Researcher: The target is the YcgL domain-containing protein ECA2367, or possibly one domain of it: MFCVIYRSVKRDQTYLYVEKKDDFSRVPEELMKSFGAPQLAMVLPLNGRKKLANADIEKVKLALQEQGFYLQVPPPVESLLTTPV

The starting nanobody, numbered sequentially along its chain, is: QVQLVESGGGSVQAGGSLRLSCAASGNIRLLDYMGWFRQGPGKEREGVASIRISDGSTYYTDSVKGRFTISQDNAKNTIYLQMNSLKPEDTAMYFCAGSTVNLRYSLEPVFYFYWGRGTQVTVSS

Predicted starting complex, target first:
Amino acid sequence: MFCVIYRSVKRDQTYLYVEKKDDFSRVPEELMKSFGAPQLAMVLPLNGRKKLANADIEKVKLALQEQGFYLQVPPPVESLLTTPV
Amino acid sequence: QVQLVESGGGSVQAGGSLRLSCAASGNIRLLDYMGWFRQGPGKEREGVASIRISDGSTYYTDSVKGRFTISQDNAKNTIYLQMNSLKPEDTAMYFCAGSTVNLRYSLEPVFYFYWGRGTQVTVSS
């Protein structure tokens, strides 16, 4: 299993993973509009790989199988500084 | 697959209360957030409330703050929406939704990828 990782031009530190290069057919149209023109960042084999630097590899595999994509966004930093209201 | 099943909708008089439930099943470890959305006649779907599953942090749209409470029961993989002081403008189809995106905060439908069938809430004058 391979994934192809694209960087968003509209959203900082936001990446979209798909199974096949240039195949966004399983990605919601509204999400693609929000993401903007995808910029190819990396092609990565997932079989035999134990870890990803910025994502849980097992969650990525499951999302690719069930949704057809995985969306990675910046981690929640502000939740450490804000009390719920 | 993740499956979401809502319950608890119905008709009430203005000022009344309802409690919605949403049970999640399947590959629920995909979910970082669950939430409630609603869609009134001729309107776009809007976020009502969301909860981060890992720590229980809650988020609300301004029009329901102080009246609605989202909560979770981790043992049952279920979230709830307690709706108090209901108004006719709260009339809508209410949808349970799940997100696989680890956002710090989101009531945007675009980040929710699993949806229940919806449950109708009708508030009469």
């Amino acid at each position: 299993m391979f994934c192809v990782i694209y960087r968003s031009v509209k959203r900082d530190q936001t990446y979209l993973y798909v199974e096949k290069k240039d195949d966004f057919s399983r990605v919601p149209e509204e999400l693609m509009k929000s993401f903007g023109a995808p910029q190819l960042a990396m092609v990565l084999p997932l079989n035999g790989r134990k870890k990803l630097a910025n994502a849980d590899i097992e969650k990525v595999k499951l999302a690719l199988q069930e949704q057809g994509f995985y969306l990675q966004v910046p981690p929640p930093v502000e939740s450490l500084l804000t009390t719920p209201v | 697959q993740v499956q979401l099943v809502e319950s608890g909708g119905g008709s009430v008089q203005a000022g009344g209360s309802l409690r919605l439930s949403c049970a999640a099943s399947g590959n629920i470890r995909l979910l970082d957030y669950m939430g409630w959305f609603r869609q009134g006649p001729g309107k776009e779907r809007e976020g009502v409330a969301s909860i981060r599953i890992s720590d229980g942090s809650t988020y609300y749209t301004d029009s329901v703050k102080g009246r609605f409470t989202i909560s979770q029961d981790n043992a049952k993989n279920t979230i709830y929406l307690q709706m108090n002081s209901l108004k006719p403008e709260d009339t809508a189809m209410y949808f349970c939704a799940g997100s696989t995106v680890n956002l710090r905060y989101s009531l945007e439908p675009v980040f929710y990828f699993y949806w229940g069938r919806g449950t109708q809430v009708t508030v009469s004058s």

Modeller: All structures and binding effects here are model predictions, and experiments might show something different.

Researcher: What happens with Arg104 to Tyr, in the nanobody's CDR3?

Modeller: Arg104 rests against the target's Pro76. With tyrosine, predicted binding is about the same. The ring reaches Pro75 as well as Pro76, but that brings no clear gain, so the starting sequence remains the working design.

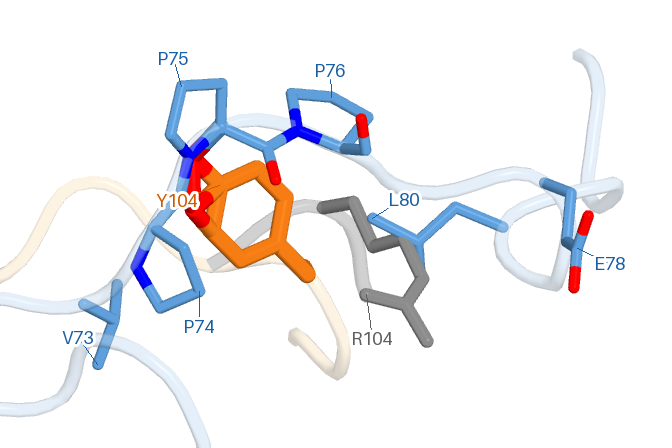
Arg104 to Tyr near the target's Val73 to Pro76, with the old side chain gray, the new one orange and target residues blue. Dashes in these pictures mark polar contacts in a single prediction; some don't hold up in repeat predictions, and the text doesn't count them.

Researcher: And Asp32 to Ser, in CDR1?

Modeller: Asp32 forms a salt bridge with the target's Lys59. Predicted binding is essentially unchanged, and the aspartate stays. Serine hydrogen bonds to the same lysine, which may make up for the missing charge. Elsewhere, the binder's Leu103 and Arg104 lose touch with the target's Val73 and Pro76.

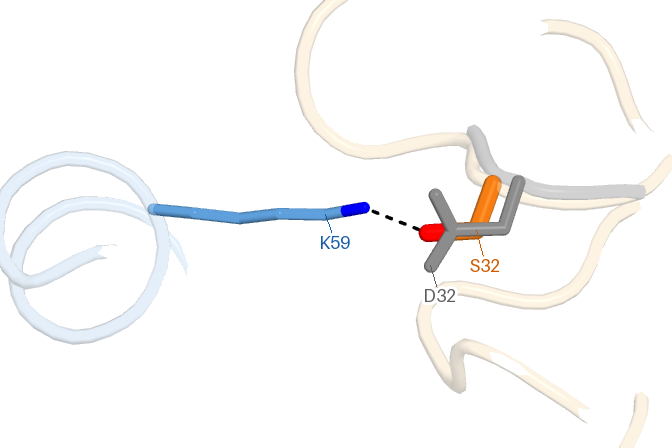
Asp32 to Ser beside the target's Lys59.

Researcher: How about Tyr114 to Gln, in CDR3?

Modeller: Tyr114 only grazes the target's Gln67. The variant is level with the working design in predicted binding. Glutamine makes a hydrogen bond to Gln67, but with no evident benefit, and it is not adopted.

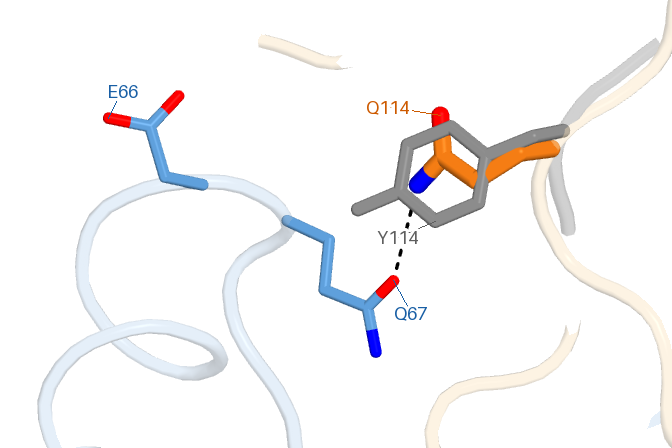
Tyr114 to Gln near the target's Glu66 and Gln67.

Researcher: What does Asn27 to Asp do in CDR1?

Modeller: Asn27 lies against the target's Glu66 and hydrogen bonds to it. Predicted binding holds steady, so the working design stands. Aspartate puts a negative charge next to that glutamate, and the binder's Leu103 leaves the target's Val73. The tolerance of like charges suggests that position 27 contributes little.

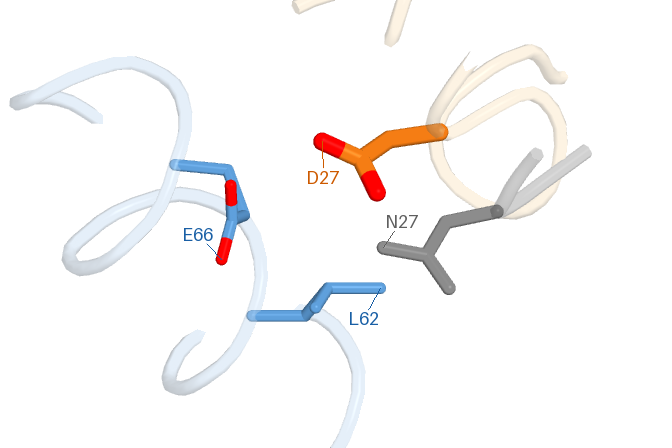
Asn27 to Asp near the target's Leu62 and Glu66.

Researcher: What about Val101 to Ala, in CDR3?

Modeller: Val101 touches the target's Leu71 and Val73. Predicted binding is stronger, and this variant becomes the working design. Alanine keeps only the Leu71 contact, but the binder's Asn102 gains a backbone-to-backbone hydrogen bond with Leu71, and its Phe111 reaches the target's Leu31. Asn27 loses its hydrogen bond to Glu66. A smaller side chain probably lets the loop settle closer to the target's strand.

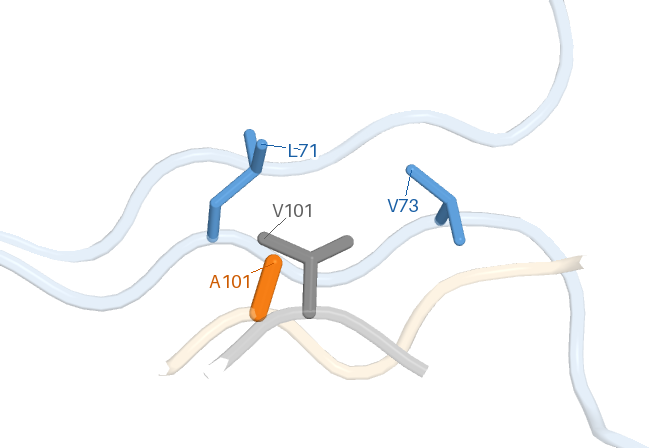
Val101 to Ala beside the target's Leu71 and Val73.

Researcher: With Ala101 in place, what comes of Phe113 to Tyr?

Modeller: This CDR3 phenylalanine sits among the target's Leu31, Phe69 and Leu71. Tyrosine gives weaker predicted binding and is dropped. The variant cannot be placed reliably, so its contacts are unknown. One plausible reason is that a hydroxyl is costly to bury among hydrophobic side chains.

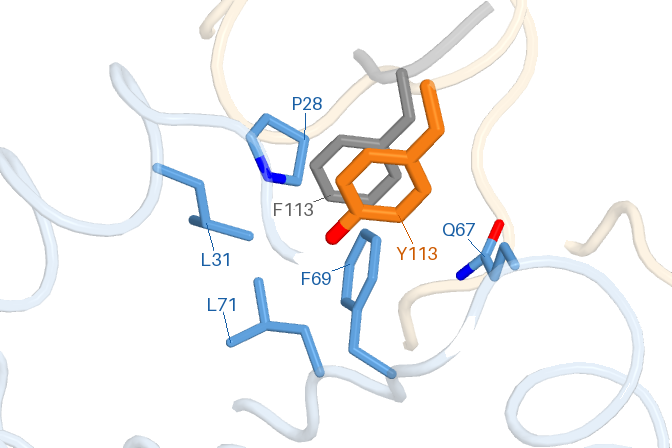
Phe113 to Tyr near the target's Leu31, Phe69 and Leu71.

Researcher: And Leu30 to Ile, in the binder's CDR1?

Modeller: Leu30 leans on the target's Leu62, Ala63 and Glu66, along a helix. There is no real change in predicted binding, and leucine stays. Isoleucine keeps Leu62 and Glu66 but misses Ala63, while the binder's Asn27 regains its hold on Glu66. Either hydrophobic shape seems acceptable.

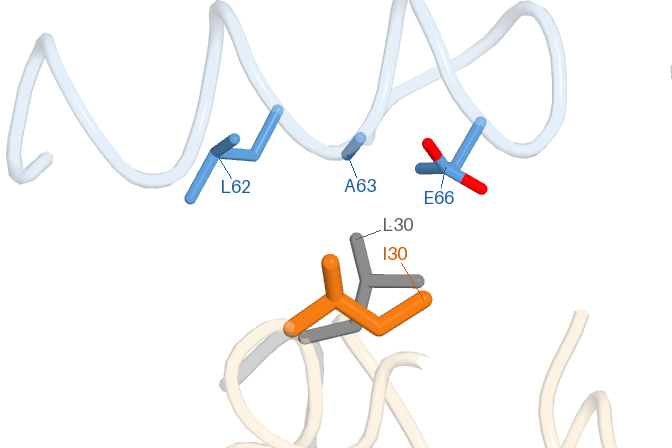
Leu30 to Ile against the target's Leu62, Ala63 and Glu66.

Researcher: How does Thr100 to Arg fare in CDR3?

Modeller: Thr100 sits against the target's Gln67 and hydrogen bonds to it. Predicted binding is much weaker, so the mutation is discarded. No dependable binding arrangement emerges. A long, charged arginine may simply not fit where the compact threonine does.

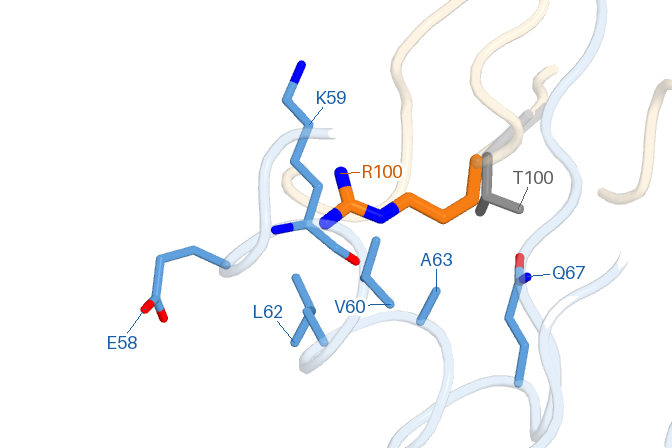
Thr100 to Arg near the target's Lys59, Leu62, Ala63 and Gln67.

Researcher: What about Arg104 to Tyr on the Ala101 design?

Modeller: Here Arg104 just brushes the target's Val73. Predicted binding is stronger, and Tyr104 joins the working design. The ring lies along the target's Val73, Pro74, Pro75 and Pro76, although the binder's Asn102 loses its backbone bond to Leu71. Aromatic rings stack well on prolines. Since this mutation made no difference in the starting design, Ala101 probably positions the loop to take advantage of it.

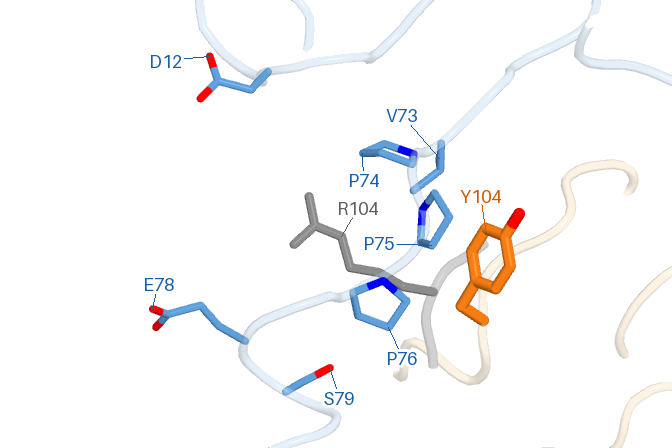
Arg104 to Tyr alongside the target's Val73, Pro74, Pro75 and Pro76.

Researcher: Then what does Tyr104 to Phe do?

Modeller: Tyr104 covers that stretch from Val73 to Pro76. Removing its hydroxyl makes predicted binding weaker, so tyrosine is kept. Phenylalanine touches the same residues, and the contacts don't explain the difference.

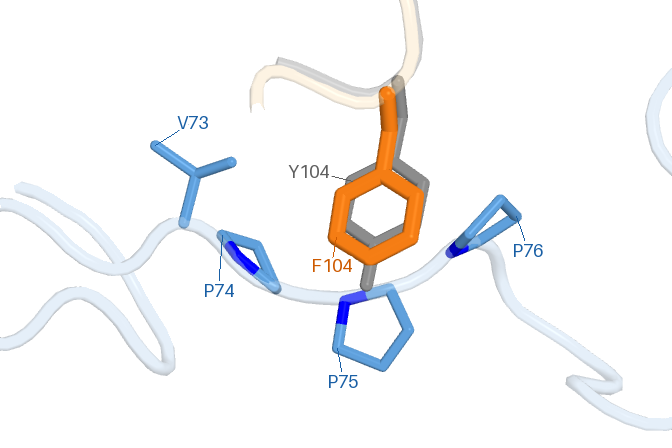
Tyr104 to Phe beside the target's Val73 to Pro76.

Researcher: And Tyr114 to Asn?

Modeller: In the current working design, Tyr114 hydrogen bonds to the target's Gln67. The variant has weaker predicted binding and is set aside. Asparagine finds no lasting contact, and the binder's Leu30 loses the target's Ala63. Glutamine could reach Gln67 in the starting design, so asparagine may be too short.

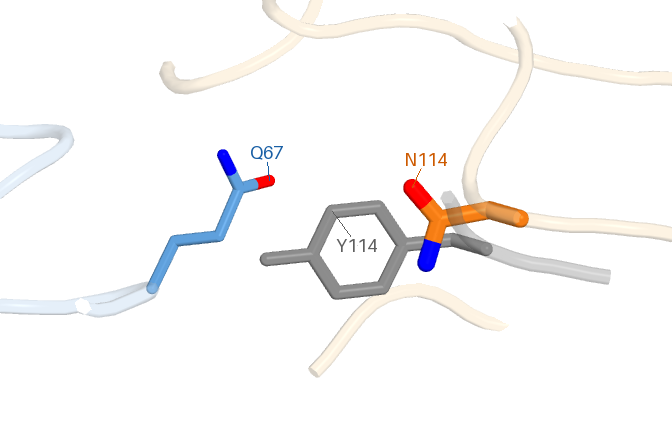
Tyr114 to Asn near the target's Gln67.

Researcher: What does Phe113 to Tyr do alongside Ala101 and Tyr104?

Modeller: Phe113 still nestles among the target's Leu31, Phe69 and Leu71. Predicted binding is much weaker, and phenylalanine stays. Again the variant's position on the target is uncertain. Both results are consistent with a site that wants a wholly nonpolar ring.

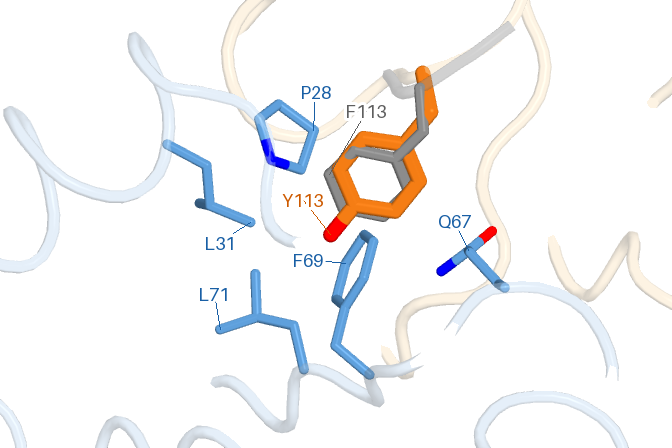
Phe113 to Tyr near the target's Pro28, Leu31, Phe69 and Leu71.

Researcher: How about Tyr105 to Arg, in CDR3?

Modeller: Tyr105 has no consistent contact with the target. With arginine, predicted binding is much stronger, and this becomes the working design. Arg105 lies against the target's Pro76 and forms a salt bridge with Glu78. The binder's Leu30 and Asp32 lose contacts with Ala63 and Lys59, but extending the interface to a complementary charge appears to outweigh that.

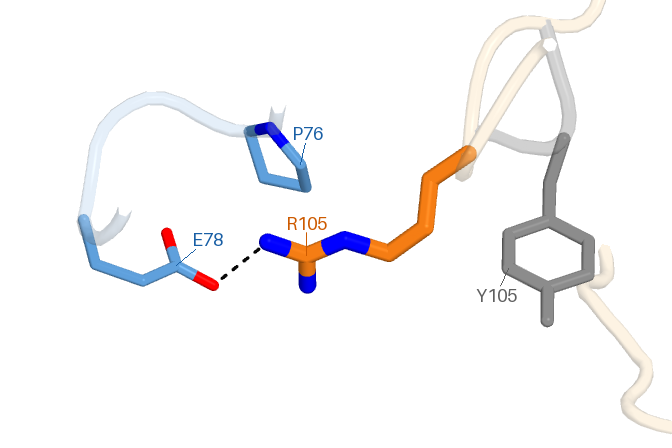
Tyr105 to Arg near the target's Pro76 and Glu78.

Researcher: What happens with Asp32 to Ser on this design?

Modeller: Asp32 now hardly meets the target's Lys59. Predicted binding comes out weaker, so aspartate is retained. Serine is just as marginal there, but CDR3 changes. Asn102 gains backbone bonds with the target's Leu71 and Val73 and touches Gln72, while Tyr104 loses Val73 and Arg105 loses both Pro76 and Glu78. Those losses may explain the cost, since the starting design has no Arg105 salt bridge to lose and tolerates serine. How the effect reaches CDR3 is unclear.

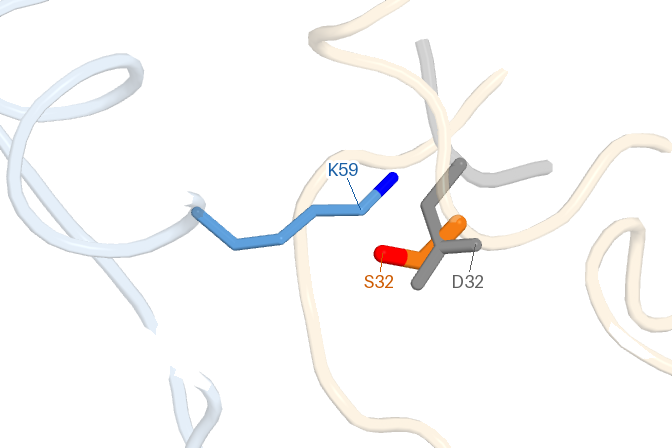
Asp32 to Ser near the target's Lys59.

Researcher: And Arg29 to Ile, in CDR1?

Modeller: Arg29 rests on the target's Leu62, and its backbone hydrogen bonds to Lys59. The result is much weaker predicted binding, and the mutation is rejected. The backbone bond survives, but the Leu62 contact goes, as does the contact between the binder's Arg105 and Pro76. Arginine's long, flexible stem may reach Leu62 in a way that branched isoleucine cannot.

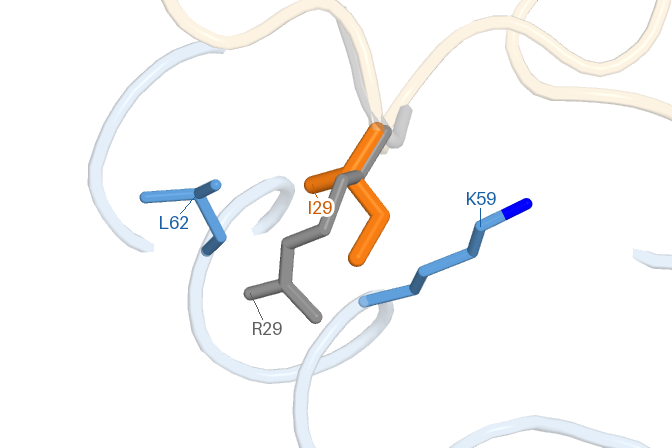
Arg29 to Ile near the target's Lys59 and Leu62, with the old binder laid onto the new pose.

Researcher: What about Thr100 to Ser?

Modeller: Thr100 still both touches and hydrogen bonds to the target's Gln67. Predicted binding is much weaker with serine, so threonine stays. The hydrogen bond remains and the binder's Asp32 regains contact with Lys59, but the snug fit against Gln67 is lost. Threonine's methyl group probably fills space or steadies the loop. Together with the arginine result, this suggests a tight size requirement.

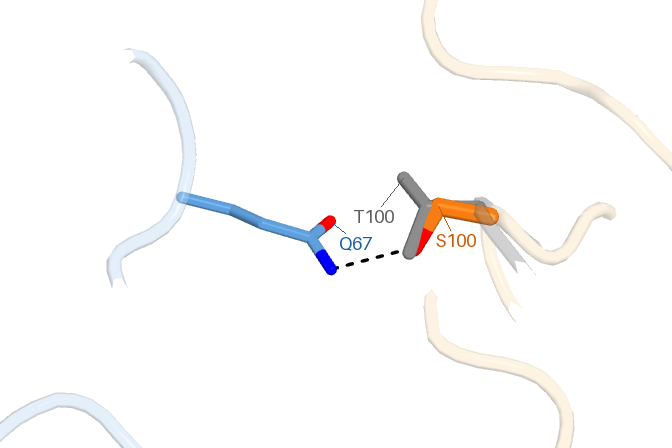
Thr100 to Ser beside the target's Gln67.

Researcher: What does Phe111 to Ile do in CDR3?

Modeller: Phe111 spans the target's Arg11, Leu31, Leu71 and Val73. Isoleucine makes predicted binding much weaker and is not kept. It reaches only Leu71. The binder's Leu30 regains Ala63, but Arg105 loses Pro76 and Glu78. The broad ring likely both fills this site and supports the rest of the loop.

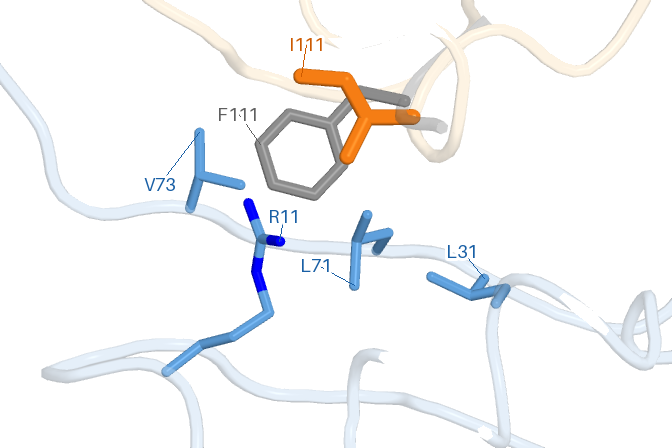
Phe111 to Ile among the target's Arg11, Leu31, Leu71 and Val73.

Researcher: Which design is best overall?

Modeller: The one combining Val101 to Ala, Arg104 to Tyr and Tyr105 to Arg. Its predicted binding is much stronger than the starting nanobody's, and its interface is modelled with moderate confidence.

Its sequence is: QVQLVESGGGSVQAGGSLRLSCAASGNIRLLDYMGWFRQGPGKEREGVASIRISDGSTYYTDSVKGRFTISQDNAKNTIYLQMNSLKPEDTAMYFCAGSTANLYRSLEPVFYFYWGRGTQVTVSS

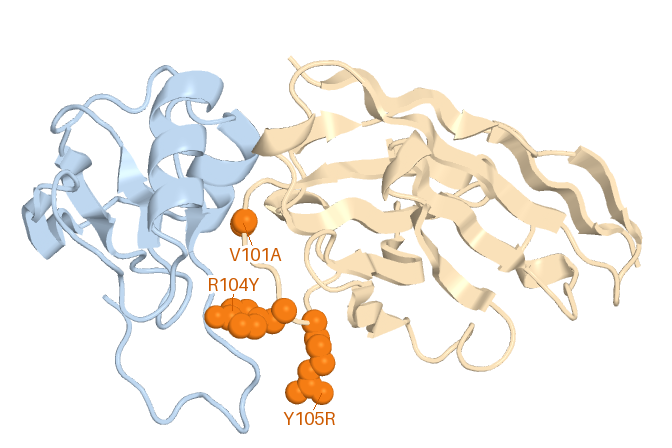
The final complex, with the target pale blue, the binder pale orange and the side chains that differ from the start as orange spheres.

Researcher: So what does this target want from a binder?

Modeller: The predictions favor an interface carried mainly by CDR3. The binder's Phe111 and Phe113 supply nonpolar rings for the patch around the target's Leu31 and Leu71. Thr100 fits against Gln67, which Tyr114 also hydrogen bonds to. A small residue at 101 appears to let Tyr104 lie along the target's prolines, and Arg105 pairs with Glu78. The binder's Glu108 pairs with Arg11, and its Val110 touches the helix at Glu30, Leu31 and Ser34, though neither position is varied here.

In CDR1, the predictions favor Arg29 against the target's Leu62, leucine or isoleucine at 30, and keeping Asp32 once Arg105 is present. They argue against adding a hydroxyl at 113 or removing the one at 104, against serine or arginine at 100, against isoleucine at 29 or 111, and against asparagine at 114.